User: My target is head decoration protein D of bacteriophage lambda. What site does this antibody Fv cover?

Target: MNIPGLTVAKTAEGEVKPRVIVCHGGEDGLAKQAIDGSALLIGVSTIVGGGDGEVFDVIRSGLAPVFYSETIAIGDPITANADGRAKKAMSGDFIIGYAEVVGDADELGTIWIAPSKQA

Starting Fv: VH: QVQLVQSGAEVKKPGASVKVSCKASGYTSTIYINNWVRQAPGQGLEWMGEIFALNGMAYYDEKFQGRVTMTRDTSISTAYMELSRLRSDDTAVYYCARPKQGSGASLAYWGQGTTVTVSS VL: DIQMTQSPSFLSASVGDRVTITCRASQSIETYLAWYQQKPEKAPKRLIYKASNLQSGVPSRFSGSGSGTEFTLTISSLQPEDFATYYCQQSYSGPITFGQGTKLEIK

The two are predicted to dock like this:
Amino acid sequence: MNIPGLTVAKTAEGEVKPRVIVCHGGEDGLAKQAIDGSALLIGVSTIVGGGDGEVFDVIRSGLAPVFYSETIAIGDPITANADGRAKKAMSGDFIIGYAEVVGDADELGTIWIAPSKQA
Amino acid sequence: QVQLVQSGAEVKKPGASVKVSCKASGYTSTIYINNWVRQAPGQGLEWMGEIFALNGMAYYDEKFQGRVTMTRDTSISTAYMELSRLRSDDTAVYYCARPKQGSGASLAYWGQGTTVTVSS
Amino acid sequence: DIQMTQSPSFLSASVGDRVTITCRASQSIETYLAWYQQKPEKAPKRLIYKASNLQSGVPSRFSGSGSGTEFTLTISSLQPEDFATYYCQQSYSGPITFGQGTKLEIK
Repeated sequence: MNIPGLTVAKTAEGEVKPRVIVCHGGEDGLAKQAIDGSALLIGVSTIVGGGDGEVFDVIRSGLAPVFYSETIAIGDPITANADGRAKKAMSGDFIIGYAEVVGDADELGTIWIAPSKQA
Repeated sequence: QVQLVQSGAEVKKPGASVKVSCKASGYTSTIYINNWVRQAPGQGLEWMGEIFALNGMAYYDEKFQGRVTMTRDTSISTAYMELSRLRSDDTAVYYCARPKQGSGASLAYWGQGTTVTVSS
Repeated sequence: DIQMTQSPSFLSASVGDRVTITCRASQSIETYLAWYQQKPEKAPKRLIYKASNLQSGVPSRFSGSGSGTEFTLTISSLQPEDFATYYCQQSYSGPITFGQGTKLEIK
């Protein structure tokens, strides 16, 4: 089941923590918590996240709240760390988007979702 | 700096609806999540839900699903919570609250509270 | 849902005492824990955020510690104005939940 516009439903492959970056799972309709920028990033989980095998919502576009894993400046290109939290992308990383607000590790920040790849 | 000012007290009958407003003023916040928390007389704090002002996305505690609607009007910096089909156990003080950037997702700023009394 | 359990529910102490209030989460909330003080007929006031960070303007006699599932709020030398109810709150996962509260009376 899909929610048109900003969010879509996916089935969690493993636990997806609240407010983290997600990527595709291994099969159709699955999504999992991202652990780095090595594969396409597809959105951000909501305040509830998703338990393994549960249906959960993924924010696919617009502005999304996300936990930061390090100091991030406005406009930084954003990818996932090992816990699916926002970090500054390095060359070659897939990017989920760009930081809308400044913040430090373990803070709740905001990104503009605009998937691409860091040159 | 940031002040959250809520609408005034309400007295309602069972089955009615109430809409509480929360206007933010002062410093411009970089975290746009408005929370609603209520407290029945002599009881603890109960989270009702949140709304993210930038996209209008709301998430509600299951307990209030189907009865609560959270909205906002960004042009006047105001969040709203509407609770329908009121019951006597909805008698409470209703607070709006917001996090502050740099201090986690917990609630740095609180409105003064709005007393809603539901009685026959 | 993450349940937050405070202990004790009620505490009576004298000015100058060291007071400790504990909060247990039903599952790990990492450090996404806050402590609030609430006086009668007033809105809650945040004292501690991210488990151990003191909110600006809060007296240094207040401190917080813990991570994972167990957390404490400590008042090192109780003052008369510390009479209030104290709540812990997790902000890790929705629904956001509070402890049931600890009412502190000062003799």

Model: The site spans strands and loops, with hydrophobic Ile47, Leu63, Pro65, Phe67 and Leu108, basic Lys17, Arg19 and Arg85, and acidic Asp104, Asp106 and Glu107. Each chain is numbered sequentially, without an antibody scheme. All structures and binding effects here are computed, and none is tested experimentally.

User: What does light-chain Tyr32→Phe + Ile96→Tyr do?

Model: Predicted binding is stronger, so this mutant becomes the parent for further edits. Light-chain Tyr96 keeps the packing on target Ile47 and adds a hydrogen bond to Arg19, which isoleucine's side chain cannot make. Light-chain Phe32 stays against target Phe67 while trading Asp106 for Arg85. Either edit could be responsible.

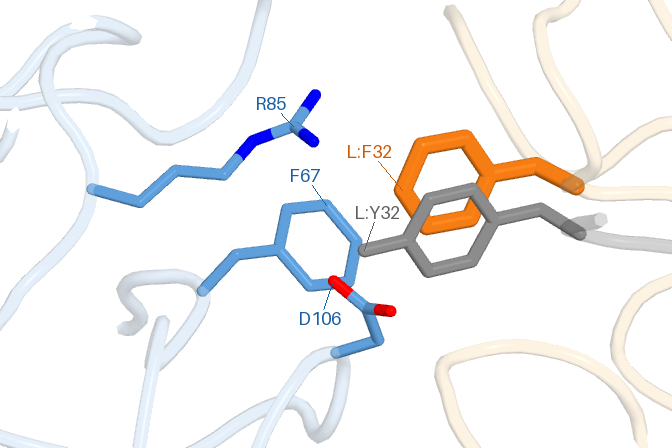
Light-chain Tyr32→Phe, old side chain gray and new orange, with target Phe67, Arg85 and Asp106 in blue. These views use one predicted model apiece and draw its polar contacts as dashes; some don't hold up in repeat predictions, and the text doesn't count them.

User: And heavy-chain Glu50→Val + Gln101→Ser + light-chain Tyr92→Val?

Model: It comes out far behind in the prediction, with no reliable binding geometry. In the parent, these residues respectively form a salt bridge with target Arg19, hydrogen-bond to the Val102 backbone and rest against Pro18. Losing the charge pair is one plausible cause.

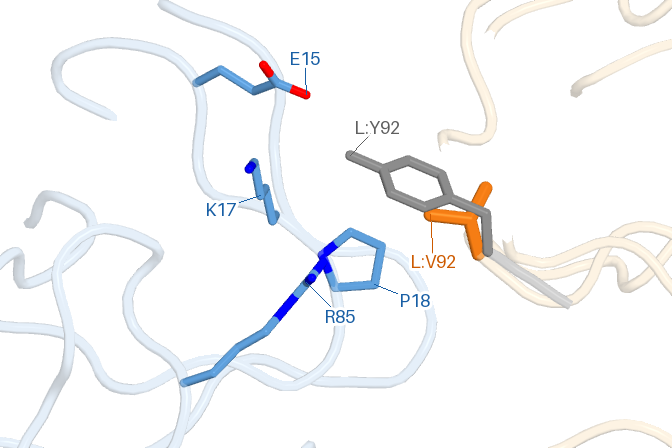
Light-chain Tyr92→Val, overlaid on the parent's pose, near target Lys17 and Pro18.

User: What about heavy-chain Gly56→Tyr + Gly104→Val + light-chain Glu30→Gln?

Model: The modelled interaction gets much weaker. Light-chain Glu30 pairs with target Lys17 and Arg85, whereas neutral glutamine only hydrogen-bonds to Arg85. Both heavy-chain positions remain marginal contacts. The lost charge may outweigh a new backbone bond from heavy-chain Ser103 to target Leu108.

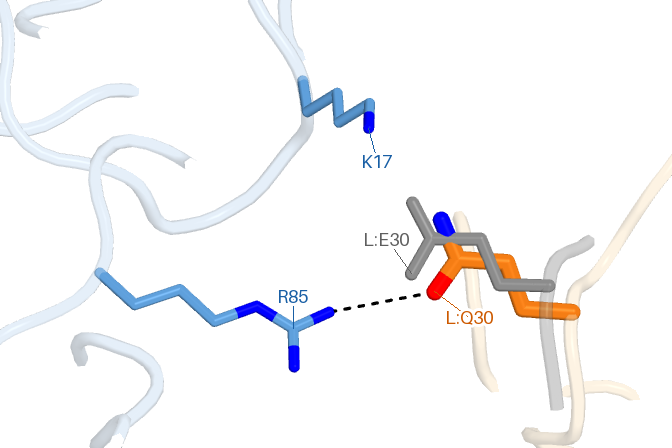
Light-chain Glu30→Gln with target Lys17 and Arg85.

User: How does heavy-chain Leu54→Ala + Ala105→Pro + light-chain Phe32→Ile fare?

Model: It is computed to be favorable and becomes the parent. Heavy-chain Pro105 sits against target Phe67 and Leu108, where alanine only grazes Leu108. Its rigid, nonpolar ring may suit that patch, though no edit is isolated. Heavy-chain Ala54 largely releases target Leu63, and light-chain Ile32 keeps target Phe67 but loses Arg85.

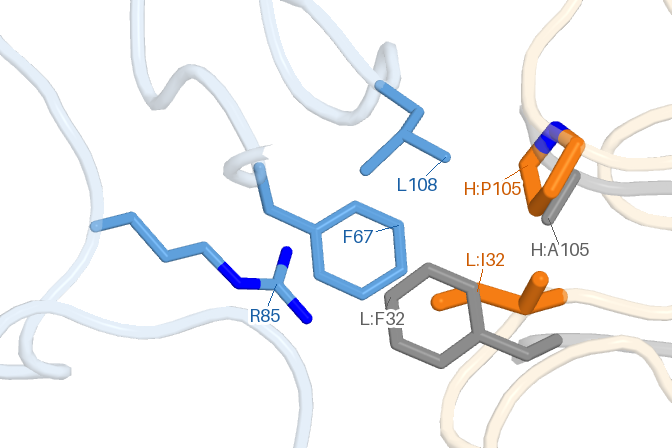
Light-chain Phe32→Ile + heavy-chain Ala105→Pro with target Phe67, Arg85 and Leu108.

User: And heavy-chain Ile51→Leu + Ser103→Gly + light-chain Ser93→Glu?

Model: This mutant comes out ahead in the prediction, and all three edits carry forward. Light-chain Glu93 turns glancing contacts with target Pro18 and Val48 into packing, while the edited heavy-chain residues touch little. Heavy-chain Gly104 gains a backbone hydrogen bond with target Leu108, perhaps because a neighboring glycine frees the loop, and light-chain Lys50 engages target Ala105 and Asp106. Heavy-chain Gly56 and Met57 lose contacts with target Asn2 and Ile59.

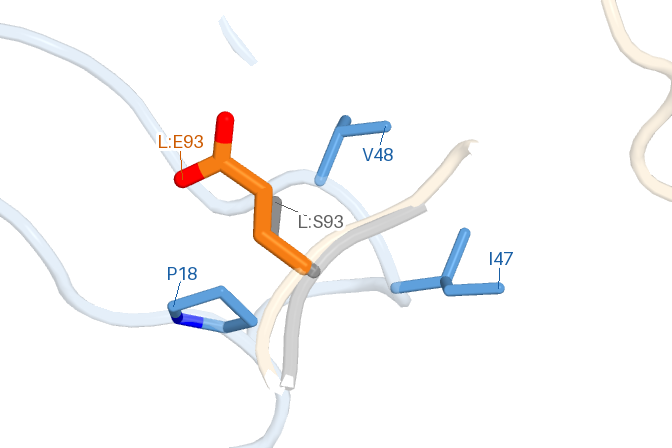
Light-chain Ser93→Glu beside target Pro18, Ile47 and Val48.

User: What about heavy-chain Asn55→Met + Gly102→Arg + light-chain Tyr92→His?

Model: Predicted binding is far weaker. Heavy-chain Met55 gains packing on target Leu63, and heavy-chain Arg102 a salt bridge with target Asp104. However, light-chain His92 scarcely reaches target Pro18, and the hydrogen bonds to the target backbone at Leu108 and Ala105 disappear. The additions apparently cannot repay those losses.

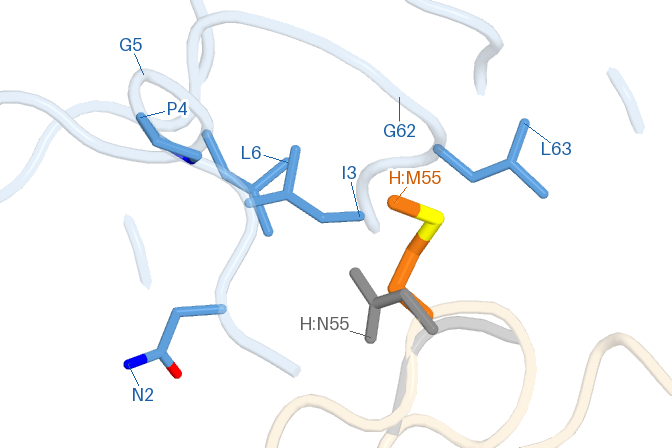
Heavy-chain Asn55→Met near target Asn2, Gly62 and Leu63.

User: And heavy-chain Asn55→Asp + Gly103→Ala + light-chain Tyr96→Arg?

Model: This is predicted to destabilize the complex. Light-chain Arg96 replaces a hydrogen bond to target Arg19 with a probably repulsive positive charge. Heavy-chain Asp55 stays peripheral. The heavy-chain Ala103 backbone bonds to target Glu107, but the bond to target Leu108 and the packing on Val48 are lost.

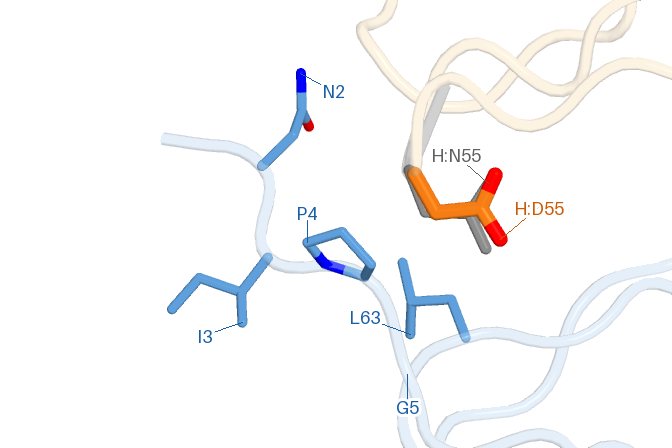
Heavy-chain Asn55→Asp near target Asn2, Pro4 and Leu63.

User: What does heavy-chain Glu50→His + Ala54→Gly do?

Model: It is computed to be highly unfavorable, and its placement is uncertain. Heavy-chain Ala54 has little contact to lose, so suspicion falls on histidine, which, like valine earlier, offers target Arg19 no negative charge.

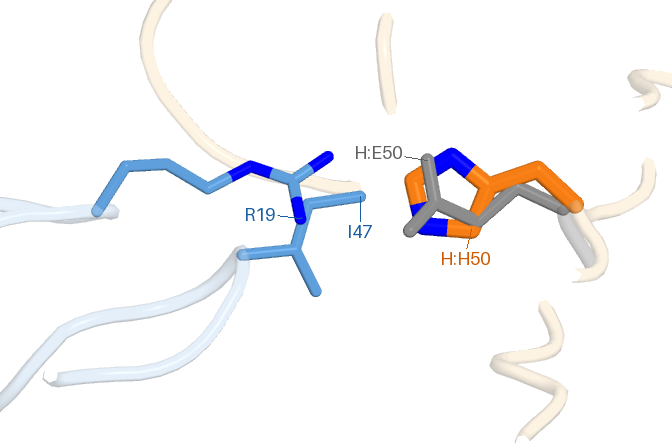
Heavy-chain Glu50→His, overlaid on the parent's pose, with target Arg19 and Ile47.

User: How about heavy-chain Ala54→Leu + light-chain Gly94→Asn?

Model: It falls far behind the parent in the prediction, without a dependable structure. Leucine restores a starting residue. Light-chain Gly94 makes a backbone hydrogen bond with target Ile47, a close approach that asparagine might disturb.

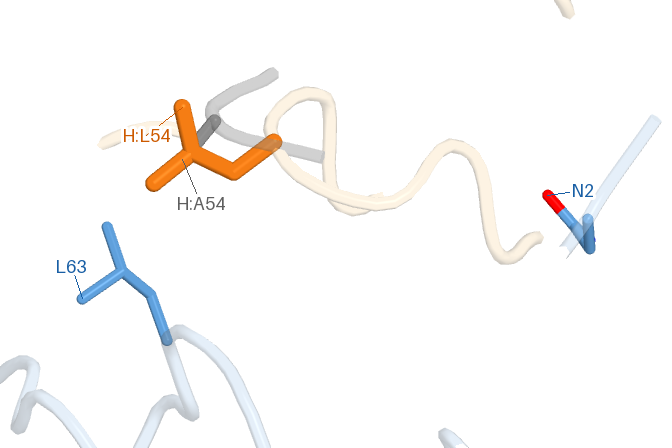
Heavy-chain Ala54→Leu with target Asn2 and Leu63.

User: And light-chain Gly94→Glu + Tyr96→Asp?

Model: The modelled interaction gets far weaker, and the new contacts cannot be assigned. Both parent residues hold target Ile47. Aspartate might complement target Arg19, but it removes the tyrosine that supplies both packing and a hydrogen bond.

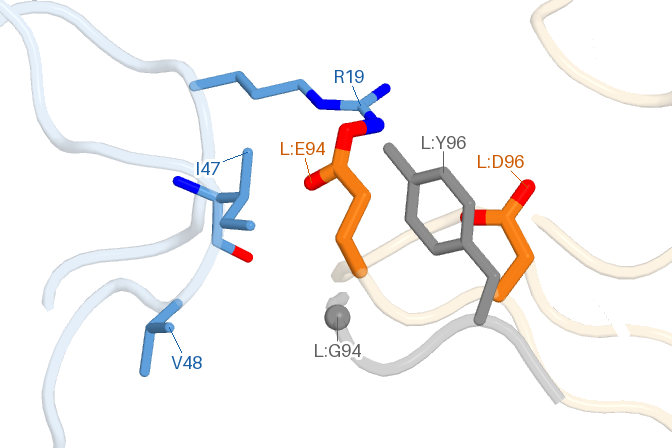
Light-chain Gly94→Glu + Tyr96→Asp near target Arg19, Ile47 and Val48.

User: What about heavy-chain Ala54→Leu + Gly102→Thr + Gly103→Gln?

Model: It is predicted to destabilize the complex greatly. Heavy-chain Leu54 and Asn55 engage target Leu63, while heavy-chain Ile31 loses it. The glycine replacements touch little, and target Leu108 loses both its backbone bond and its packing with heavy-chain Pro105, suggesting a distorted CDR-H3 loop.

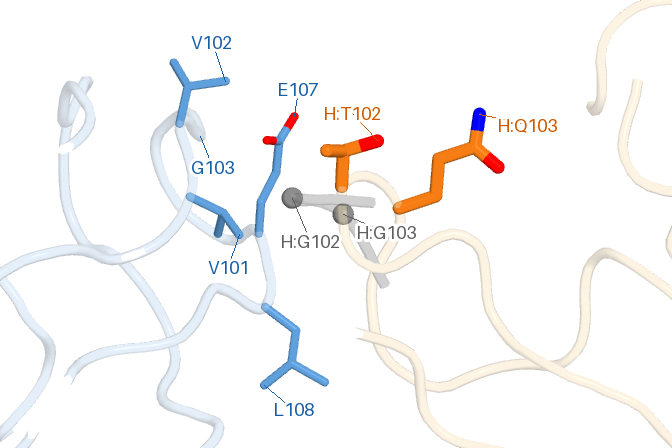
Heavy-chain Gly102→Thr + Gly103→Gln near target Val102, Glu107 and Leu108.

User: And light-chain Tyr92→Phe + Gly94→Gln + Tyr96→Phe?

Model: Predicted binding is much weaker, with no trustworthy arrangement of the complex. Both rings remain, but light-chain Phe96 lacks a hydroxyl to offer target Arg19, and glutamine may crowd the approach to Ile47.

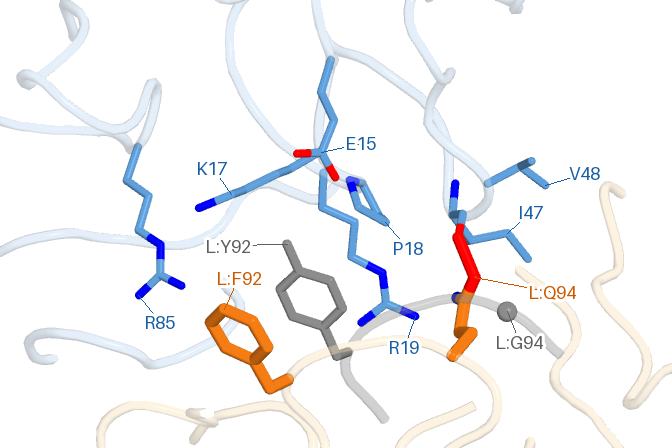
Light-chain Tyr92→Phe + Gly94→Gln near target Pro18, Arg19 and Ile47.

User: How does heavy-chain Gln101→Tyr + Gly102→Tyr fare?

Model: It comes out behind in the prediction. Both original residues only brush the target, as does heavy-chain Tyr101. Heavy-chain Tyr102 gains packing on target Val102, but the bond to target Leu108 and the packing on Val48 go, perhaps because the bulky rings shift the fit.

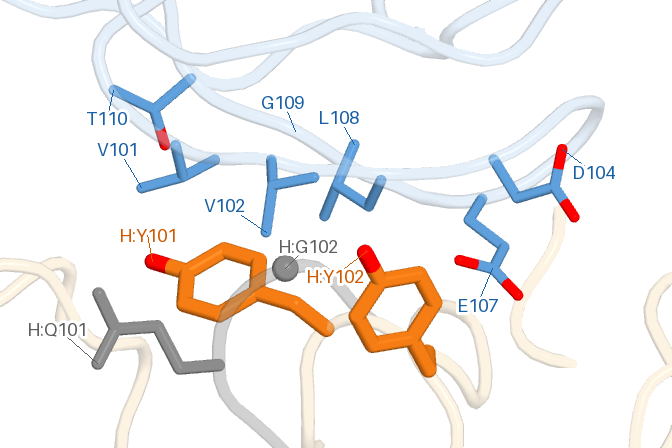
Heavy-chain Gln101→Tyr + Gly102→Tyr near target Val102 and Glu107, with the parent overlaid on the mutant's pose.

User: What about heavy-chain Gly104→Arg + light-chain Gly94→Ala?

Model: The pair is computed to be very unfavorable. Light-chain Ala94 keeps the backbone bond with target Ile47, which points toward the arginine as the likelier cause. It bonds to target Asp106 instead of Leu108, and light-chain Lys50 loses its salt bridge with target Glu107.

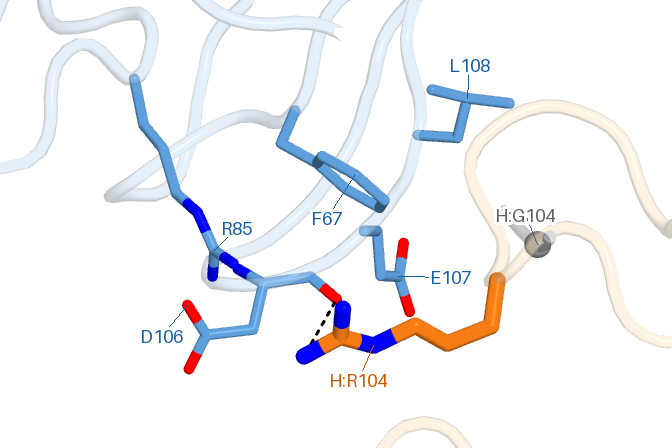
Heavy-chain Gly104→Arg with target Asp106, Glu107 and Leu108.

User: And heavy-chain Ala54→Leu + Gly102→Thr?

Model: The modelled interaction gets much weaker, even with heavy-chain Gly103 intact. Leucine again meets target Leu63, and threonine only skims Glu107. Contacts form with target Ile59 and Val102, but heavy-chain Ile31 loses target Leu63, Val101 and Thr110, which may matter more.

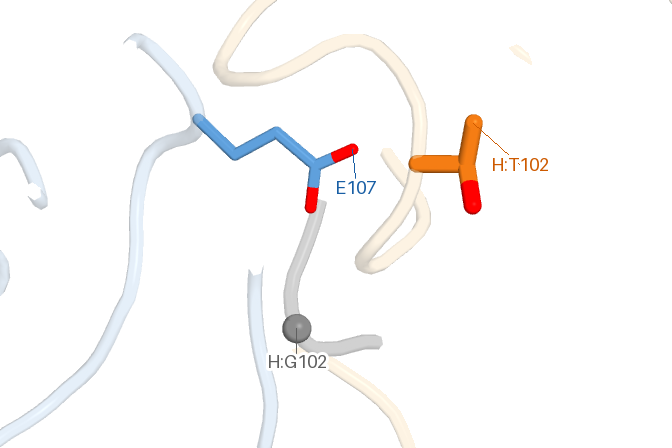
Heavy-chain Gly102→Thr near target Glu107, with the parent overlaid on the mutant's pose.

User: Which design is best overall?

Model: The current parent, whose predicted binding is far stronger than the starting Fv's. It carries heavy-chain Ile51→Leu + Leu54→Ala + Ser103→Gly + Ala105→Pro and light-chain Tyr32→Ile + Ser93→Glu + Ile96→Tyr.

Its sequence: VH: QVQLVQSGAEVKKPGASVKVSCKASGYTSTIYINNWVRQAPGQGLEWMGELFAANGMAYYDEKFQGRVTMTRDTSISTAYMELSRLRSDDTAVYYCARPKQGGGPSLAYWGQGTTVTVSS VL: DIQMTQSPSFLSASVGDRVTITCRASQSIETILAWYQQKPEKAPKRLIYKASNLQSGVPSRFSGSGSGTEFTLTISSLQPEDFATYYCQQSYEGPYTFGQGTKLEIK

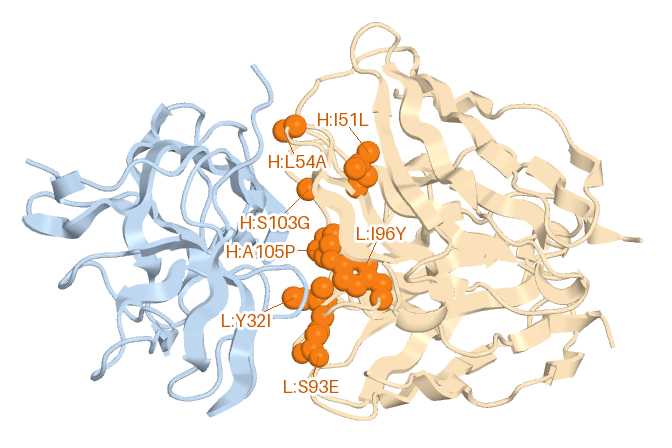
The whole final complex, target pale blue and Fv pale orange, with side chains that differ from the start as orange spheres.

User: What does this target want from a binder?

Model: The predictions favor complementary charges: heavy-chain Glu50 for target Arg19, light-chain Glu30 for target Lys17 and Arg85, and light-chain Lys50 for target Glu107.

They also favor covering the hydrophobic patches. Heavy-chain Trp47 and Tyr59 surround target Ile47 together with light-chain Tyr96, which also bonds to target Arg19. Heavy-chain Ile31, Ile33 and Phe52 cover target Leu63 and Pro65. Heavy-chain Pro105 and light-chain Ile32 meet target Phe67, and light-chain Tyr92 and Glu93 meet target Pro18.

Glycine appears best at heavy-chain 102 to 104 and light-chain 94, where the loops pair backbone to backbone with target Leu108 and Ile47. Mutants that enlarge these glycines, restore heavy-chain Leu54, remove the salt-bridging acids or put a positive charge beside target Arg19 all fall behind in the prediction. Because the edits come in groups, each single-position preference remains an inference.